Side-chain changes in a minibinder against prophage pi2 protein 40

Target, prophage pi2 protein 40: MLKKVINVGGKEVAFRSSATVPRLYRAKFKRDIFKDLAKLESSYKGSKEEGEEFAIDDLEIFENVAYIMAYHADNTIPDNIDDWLDQFEMFSIYEVLPEILALWGTNLITDIDSKKNLKKVAGR

Starting binder, 94 residues: NKIEELKEKVKKQADKPPDKRDEAEIEAIEFELKKQMKKYLKFIKEKFKEYDKNKKKMSKKAKKAFKKEIIYALLQVFSIIRLLQQILELVDSQ

Predicted complex (target, then binder):
């Protein structure tokens, strides 16, 4: 479990990652995060032609992940993700996505390393 | 392209029974995933630094190209995270 406070467009926002992020995403949005990723990947490939506008709904998964990790850290933020997003300028969330996703990736790597060490100690 | 190779390697290990999986190969995949994640996260950070410097002078076409680059890089990072989750599941099941 990892937690970090990040400055998002001049506002301090807490984010938290744990192994439960995919389950929390499913509980909140009634969707599977990795199925949403697959849909976005397909939509991106289909919209690569020049002149096509990038739909705002194609960005939803990135915003949903940021919201889930913020809600995981602080359950007093708005229950409606659009109300939460409205406090930020365009791209503010996207600028900090590297830090948010690094938090999630580092948590997974730490968990992998812990599981390998536990098996070595137990003789597995 | 590299991430697609890593997807196939993870799939090959996941399709094997737990006692037939190659622990050294799984470690190599994890190591490569870490490298790819750092690469794309750095790329995204550098692109936003360029955007912040140039945004007032950027054309509409240049801003659209920037958005596409960021989305592509974010999709790669998410694919890496999914693969790390699958590695965790493989290690946990062994």
């Amino acid at each position: 479990m990892l937690k970090k406070v990040i400055n998002v467009g001049g506002k301090e926002v807490a984010f938290r990652s744990s192994a439960t992020v995919p389950r929390l995403y499913r509980a909140k949005f009634k969707r599977d995060i990795f199925k949403d990723l697959a849909k976005l990947e397909s939509s991106y490939k289909g919209s690569k032609e020049e002149g096509e506008e990038f739909a705002i709904d194609d960005l939803e998964i990135f915003e949903n992940v940021a919201y889930i990790m913020a809600y995981h850290a602080d359950n007093t933020i708005p229950d409606n993700i659009d109300d939460w997003l409205d406090q930020f300028e365009m791209f503010s969330i996207y600028e900090v996505l590297p830090e948010i996703l690094a938090l999630w990736g580092t948590n997974l790597i730490t968990d992998i390393d812990s599981k390998k060490n536990l098996k070595k100690v137990a003789g597995r | 392209n590299k991430i697609e190779e890593l997807k196939e390697k993870v799939k090959k290990q996941a399709d094997k029974p737990p006692d037939k999986r190659d622990e050294a190969e799984i470690e190599a995949i994890e190591f490569e995933l870490k490298k790819q994640m750092k690469k794309y996260l750095k790329f995204i950070k550098e692109k936003f630094k360029e955007y912040d410097k140039n945004k007032k002078k950027m054309s509409k076409k240049a801003k659209k190209a920037f958005k596409k680059e960021i989305i592509y890089a974010l999709l790669q990072v998410f694919s890496i995270i999914r693969l790390l989750q699958q590695i965790l599941e493989l290690v946990d099941s062994q």

The site was largely helical. The binder's third helix ran along a hydrophobic surface that included target Leu37, Tyr44, Phe54, Phe62, Leu101 and Trp104, while its second helix followed the target from Phe91 to Lys116. Charged target residues, among them Glu41, Glu95, Asp113 and Lys115, bordered this surface.

All structures and outcomes were computed from models of the interface rather than measured. Each design was made from, and compared with, the best sequence so far, called the parent sequence.

1. Binder changes Gln85→Phe and Leu88→Ala left predicted binding essentially unchanged. Gln85 had touched target Leu108, and the ring also reached Pro22, Phe34 and Trp104. Alanine kept target Ile112 but lost Asp111. A gain at one position may have offset a loss at the other. The starting binder remained the parent sequence.

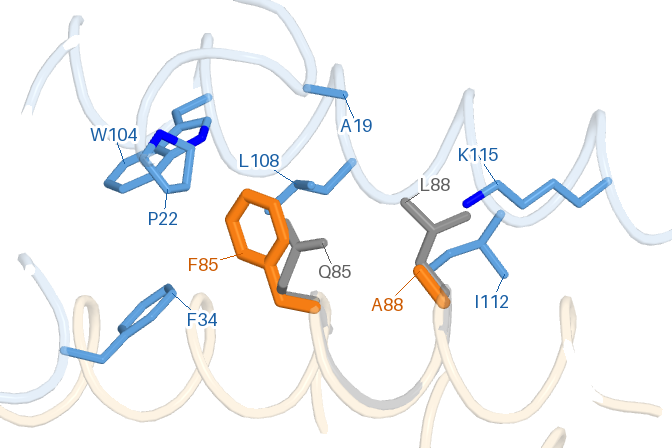
Gln85→Phe and Leu88→Ala near target Pro22, Phe34, Trp104, Leu108 and Ile112, with old side chains in gray, new ones in orange and target residues in blue. Throughout, dashed lines are the polar contacts of just the one model drawn; the text follows the consensus of the predictions, so the two can differ.

2. With Glu30→Trp and Asp52→Asn, the design was predicted to bind worse. Tryptophan lay against target Ile112, Asp113 and Lys116, but gave up the salt bridge to Lys116. Asparagine replaced a like-charge approach to target Glu95 with a hydrogen bond. Since that exchange looked favorable, losing a polar partner for Lys116 seemed the likelier cost.

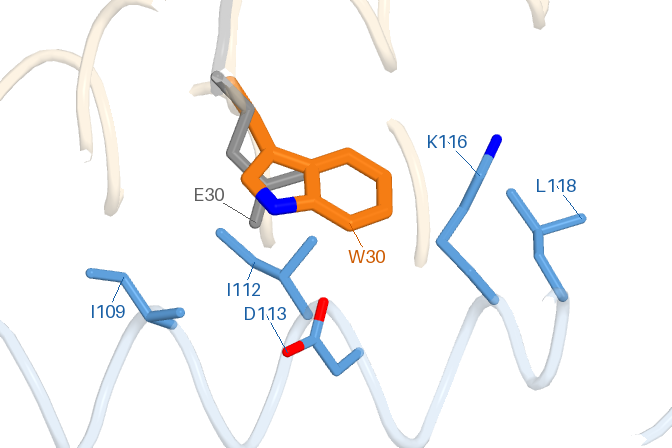
Glu30→Trp beside target Ile109, Ile112, Asp113 and Lys116.

3. Lys34→Glu and Lys68→Tyr improved predicted binding. Lys68 had only grazed target Tyr44, Ser47 and Lys48. Tyrosine settled against these residues and Phe54, and hydrogen-bonded to target Ser47 and the backbone of Glu52. Binder position 34 touched target Ile109 as before. Replacing a flexible cation with a well-seated ring probably explained the gain, although neither change was tested alone. Both entered the parent sequence.

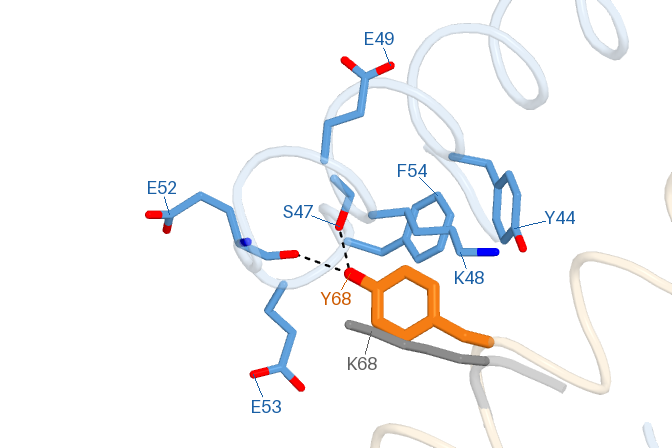
Lys68→Tyr among target Tyr44, Ser47, Lys48, Glu52 and Phe54.

4. Tyr68→Phe and Asp92→Glu were predicted to be tolerated, with no gain to carry forward. Phenylalanine preserved the ring's contacts without the hydrogen bonds to target Ser47 and Glu52. Glutamate stayed against target Lys115 but lost the salt bridge. This suggested that the ring at binder position 68 mattered more than its hydroxyl, and that the salt bridge was dispensable.

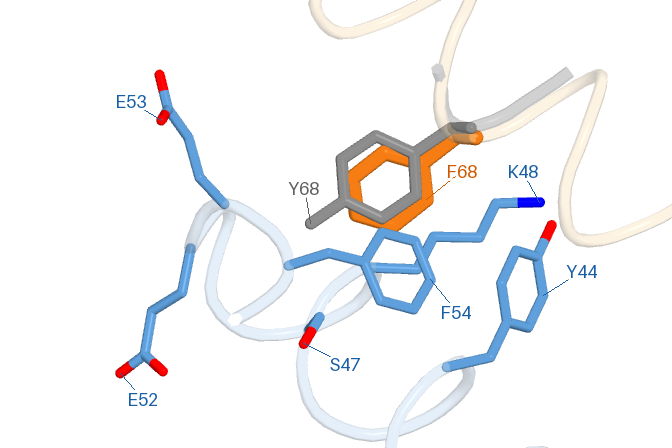
Tyr68→Phe with target Tyr44, Ser47, Lys48, Glu52 and Phe54.

5. The design combining Glu30→Phe, Ile71→Tyr and Arg82→Trp underperformed in silico. Phe30 reached target Ile109 but lost the link to Lys116. Tyr71 kept target Phe54 and Leu59 while losing Tyr44, and Trp82 met target Phe34 just as arginine had. Nearby, binder Lys67 and Tyr68 lost some packing, and a new salt bridge from binder Lys7 to target Glu41 did not compensate. As in design 2, a ring at position 30 may have suited its charged surroundings poorly.

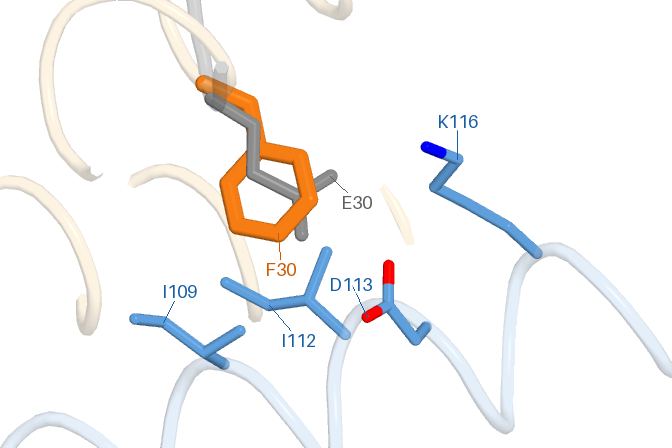
Glu30→Phe near target Ile109, Ile112, Asp113 and Lys116.

6. After Tyr72→Phe and Arg82→Lys, predicted binding was about the same, and the parent sequence stood. The ring at position 72 still rested on target Tyr44, and lysine took over the contact with target Phe34. Neither the hydroxyl nor the guanidinium group appeared necessary.

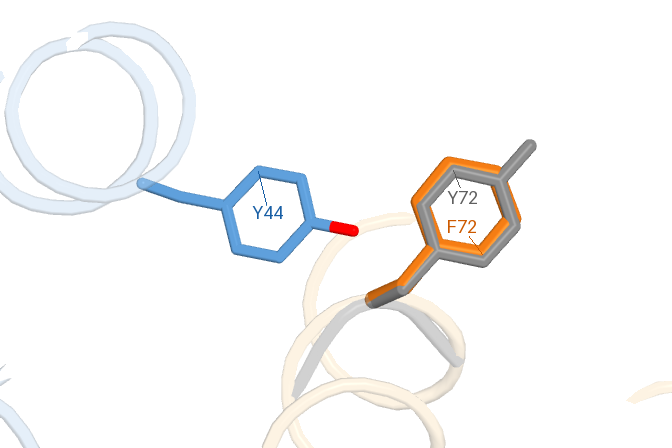
Tyr72→Phe next to target Tyr44.

7. Leu41→Met together with Lys67→Glu reduced predicted binding. Leucine had spanned target Pro98 and Ala102, whereas methionine held only Ala102. Lys67 had leaned on target Phe54, but the shorter glutamate found no stable partner. Either loss of nonpolar contact could have been responsible.

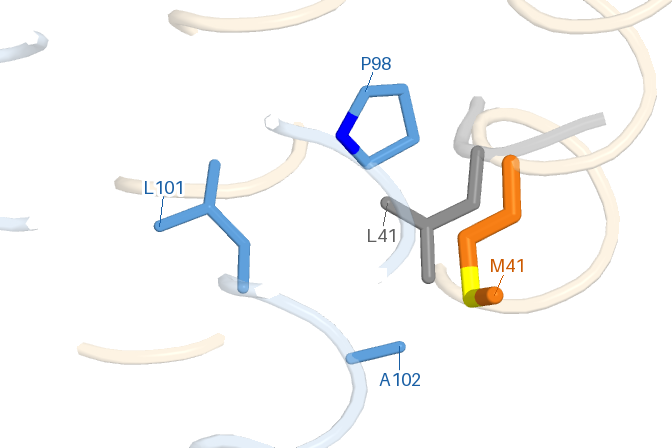
Leu41→Met facing target Pro98, Leu101 and Ala102.

8. The pair Tyr72→Val and Leu75→Phe was predicted to be damaging. Valine still touched target Tyr44. Leu75 had fitted against target Leu40, Glu41 and Tyr44, but phenylalanine met Leu37 and Glu41 instead. Binder Tyr68 also lost its hydrogen bonds, and Lys67 left target Phe54, suggesting that this stretch of helix sat less well.

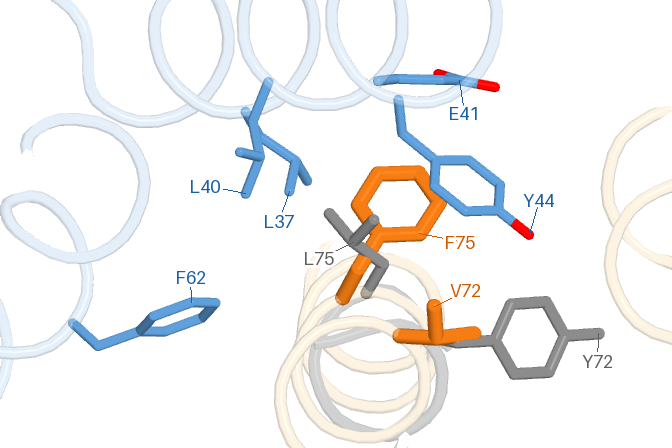
Leu75→Phe and Tyr72→Val with target Leu37, Leu40, Glu41 and Tyr44.

9. A binder carrying Glu27→Thr and Leu74→Trp was predicted to bind worse. Threonine made a hydrogen bond to target Lys116 where glutamate had made a salt bridge. Tryptophan, despite its size, contacted the same target residues as leucine, Phe62 and Leu97. Crowding there or the lost charge pairing might have accounted for the result.

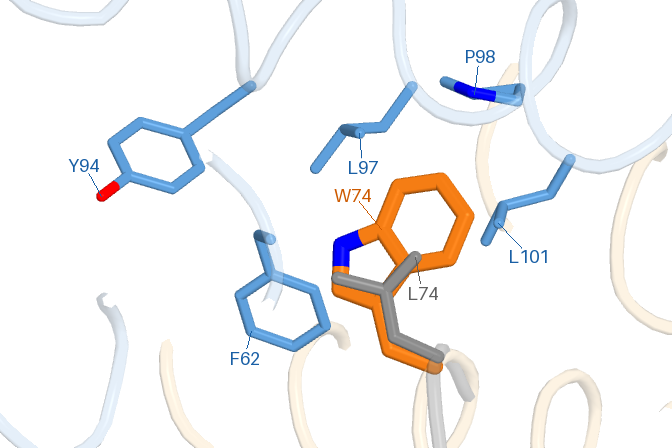
Leu74→Trp among target Phe62, Tyr94, Leu97, Pro98 and Leu101.

10. Leu74→Phe, Leu75→Tyr and Leu88→Ile together underperformed in silico. Phe74 added target Pro98 and Leu101, and Ile88 added target Leu108 and Lys115. Tyr75 hydrogen-bonded to target Glu41 but exchanged Leu40 and Tyr44 for Leu37. Binder Lys67 and Tyr68 suffered the same losses as in design 8. That recurrence pointed to a ring at position 75 as a disturbance that extra contacts elsewhere could not repay.

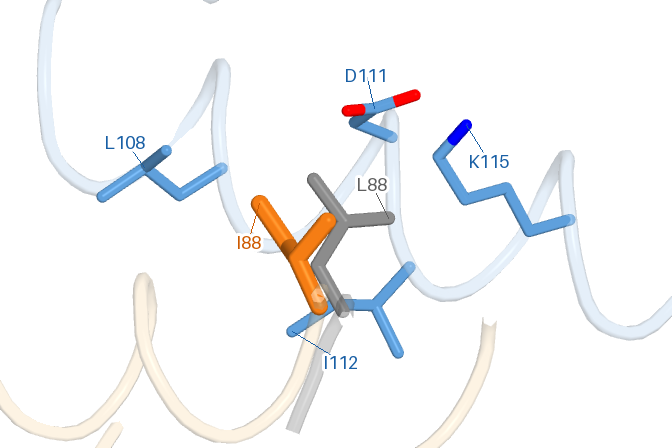
Leu88→Ile beside target Leu108, Asp111, Ile112 and Lys115.

11. With Tyr51→Ile, Leu74→Pro and Phe78→Glu, predicted binding fell sharply. Ile51 no longer reached target Phe91, and Pro74 lost target Leu97. Glu78 kept target Leu37 and Phe62 but gave up Val65, Leu101 and Trp104. Proline tends to disrupt helices, and burying a carboxylate among nonpolar groups is costly, so both effects probably compounded the lost packing.

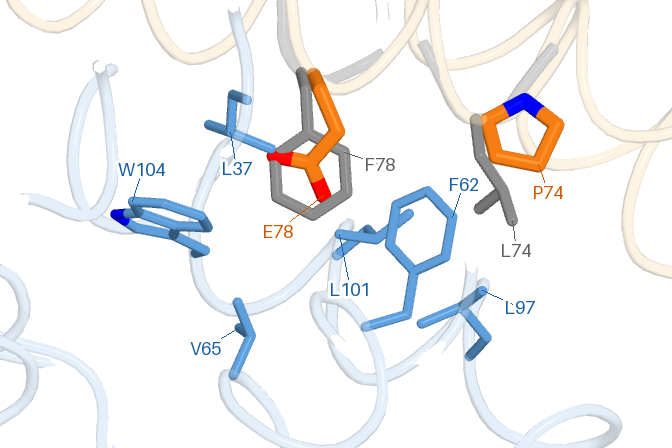
Phe78→Glu and Leu74→Pro with target Leu37, Phe62, Val65, Leu97, Leu101 and Trp104.

12. The design with Leu75→Ile and Arg82→Glu outperformed the parent sequence in silico. Isoleucine retained target Leu40, Glu41 and Tyr44, and glutamate retained target Phe34, so the direct contacts did not explain the gain. Binder Phe78 newly reached target Ile33 and Ile61 while Lys67 left target Phe54, perhaps reflecting a small shift of the helix. Both changes were carried forward.

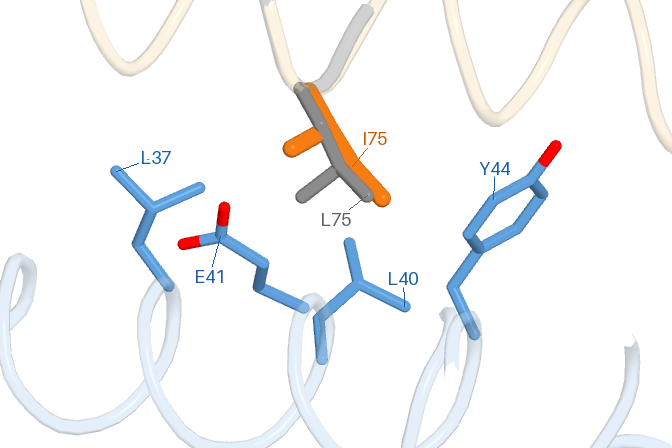
Leu75→Ile near target Leu37, Leu40, Glu41 and Tyr44.

13. Glu34→Ser, Leu41→Gln and Leu88→Ala were predicted to be severely damaging in combination. Serine scarcely reached target Ile109, and alanine again lost target Asp111. Glutamine kept target Pro98 and Ala102, but set a polar amide against them, and binder Lys45 lost its contact with Pro98. Ala88 had been tolerated in design 1, which cast suspicion on the other changes, although Phe85 might have masked its cost there.

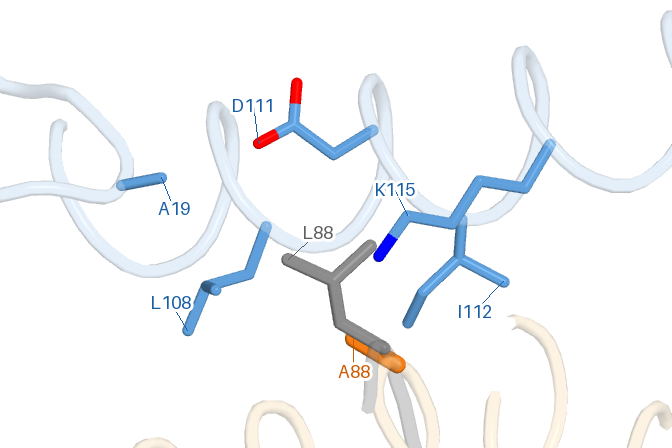
Leu88→Ala with target Leu108, Asp111, Ile112 and Lys115.

14. Introducing Lys67→Tyr, Tyr72→Phe and Val77→Tyr reduced predicted binding. Position 67 went from brushing target Leu59 to having no lasting contact, while Phe72 stayed on target Tyr44. Tyr77 kept valine's contact with target Leu101 and added a hydrogen bond to its backbone. Surrounding contacts rearranged, with binder Ile81 moving from target Leu101 to Leu108 and binder Phe78 losing target Ile33. As Phe72 had been tolerated earlier, bulk at position 77 was a plausible cause.

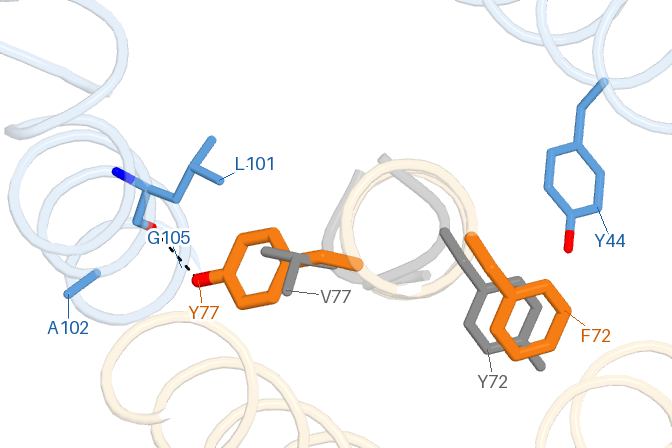
Val77→Tyr and Tyr72→Phe with target Tyr44, Leu101, Ala102 and Gly105.

15. Met37→Leu and Gln94→Asn made no appreciable difference to predicted binding and were not kept. Leucine covered target Gly105 as methionine had, and the binder's terminal residue remained at the fringe of target Lys119. Binder Phe78 lost target Trp104 without evident cost. Either aliphatic side chain seemed able to fill the space over the glycine.

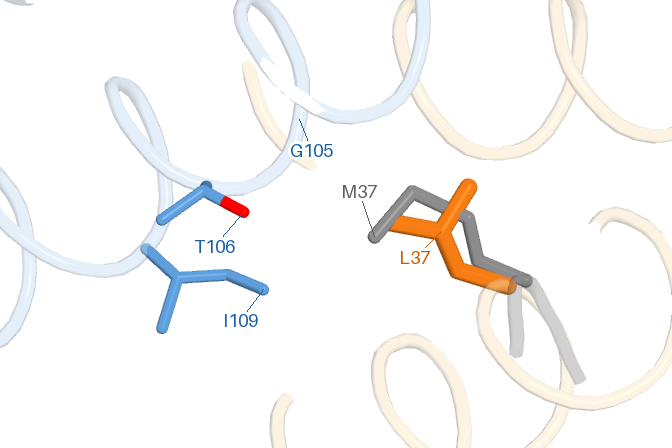
Met37→Leu facing target Gly105, Thr106 and Ile109.

16. Glu30→Gln, Lys64→Arg and Phe78→Leu were predicted to be advantageous, and all were retained. Glutamine stayed on target Ile112 and hydrogen-bonded to both Asp113 and Lys116, plausibly relieving repulsion from the acid while still engaging the lysine. Arg64 lost a salt bridge to target Glu53 and only skimmed that loop. Leu78 held target Leu37, Ile61, Phe62 and Trp104 but released Ile33 and Val65, and binder Leu84 gained target Ile112. The amide offered the clearest explanation, though its effect was not isolated.

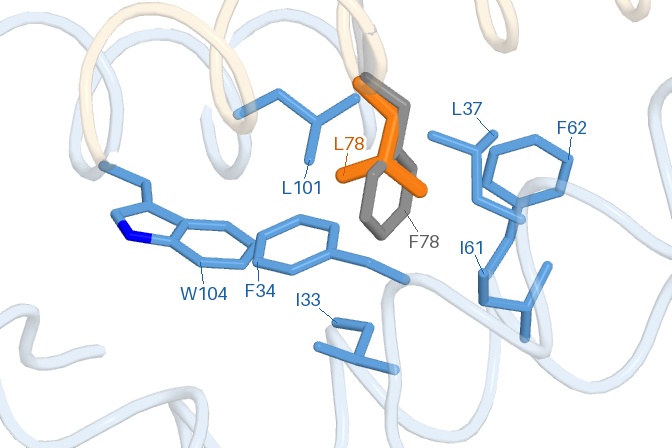
Phe78→Leu among target Ile33, Leu37, Ile61, Phe62 and Trp104.

Design 16 was the best overall and was predicted to bind far better than the starting binder, with a confidently modelled interface. It carried Glu30→Gln, Lys34→Glu, Lys64→Arg, Lys68→Tyr, Leu75→Ile, Phe78→Leu and Arg82→Glu.

Final binder: NKIEELKEKVKKQADKPPDKRDEAEIEAIQFELEKQMKKYLKFIKEKFKEYDKNKKKMSKKAKRAFKYEIIYALIQVLSIIELLQQILELVDSQ

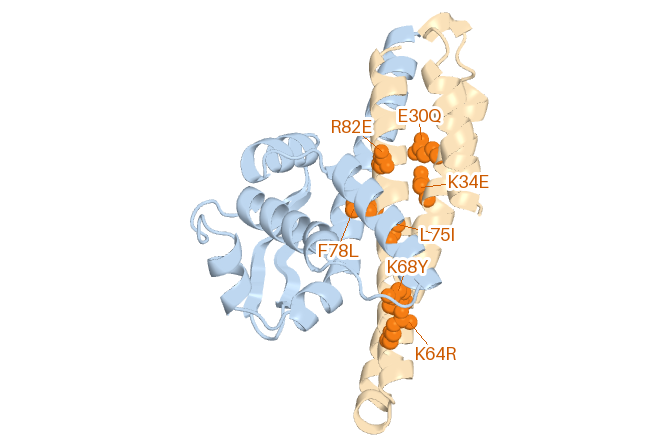
The final complex, with the target in pale blue, the binder in pale orange and side chains that differ from the start as orange spheres.

Because changes were always made in groups, preferences at single positions remained inferences. The predictions favored an interface carried by medium-sized aliphatic side chains: binder Ile71, Leu74, Ile75, Val77 and Leu78 against the target surface around Leu40, Leu59, Phe62 and Leu101, supported by binder Leu41 over target Pro98 and Ala102. Toward one end they favored a ring at binder position 68, against target Tyr44 and Phe54, with the hydroxyl optional. Toward the other they favored a neutral amide at position 30, between target Asp113 and Lys116. Binder positions 37, 72 and 92 accepted conservative replacements, and position 82 accepted either charge. The predictions weighed against designs with rings at binder positions 30, 71, 74, 75 or 77, even where these added contacts, and most heavily against those that combined lost packing with a helical proline, a buried charge at 78 or a polar side chain at 41.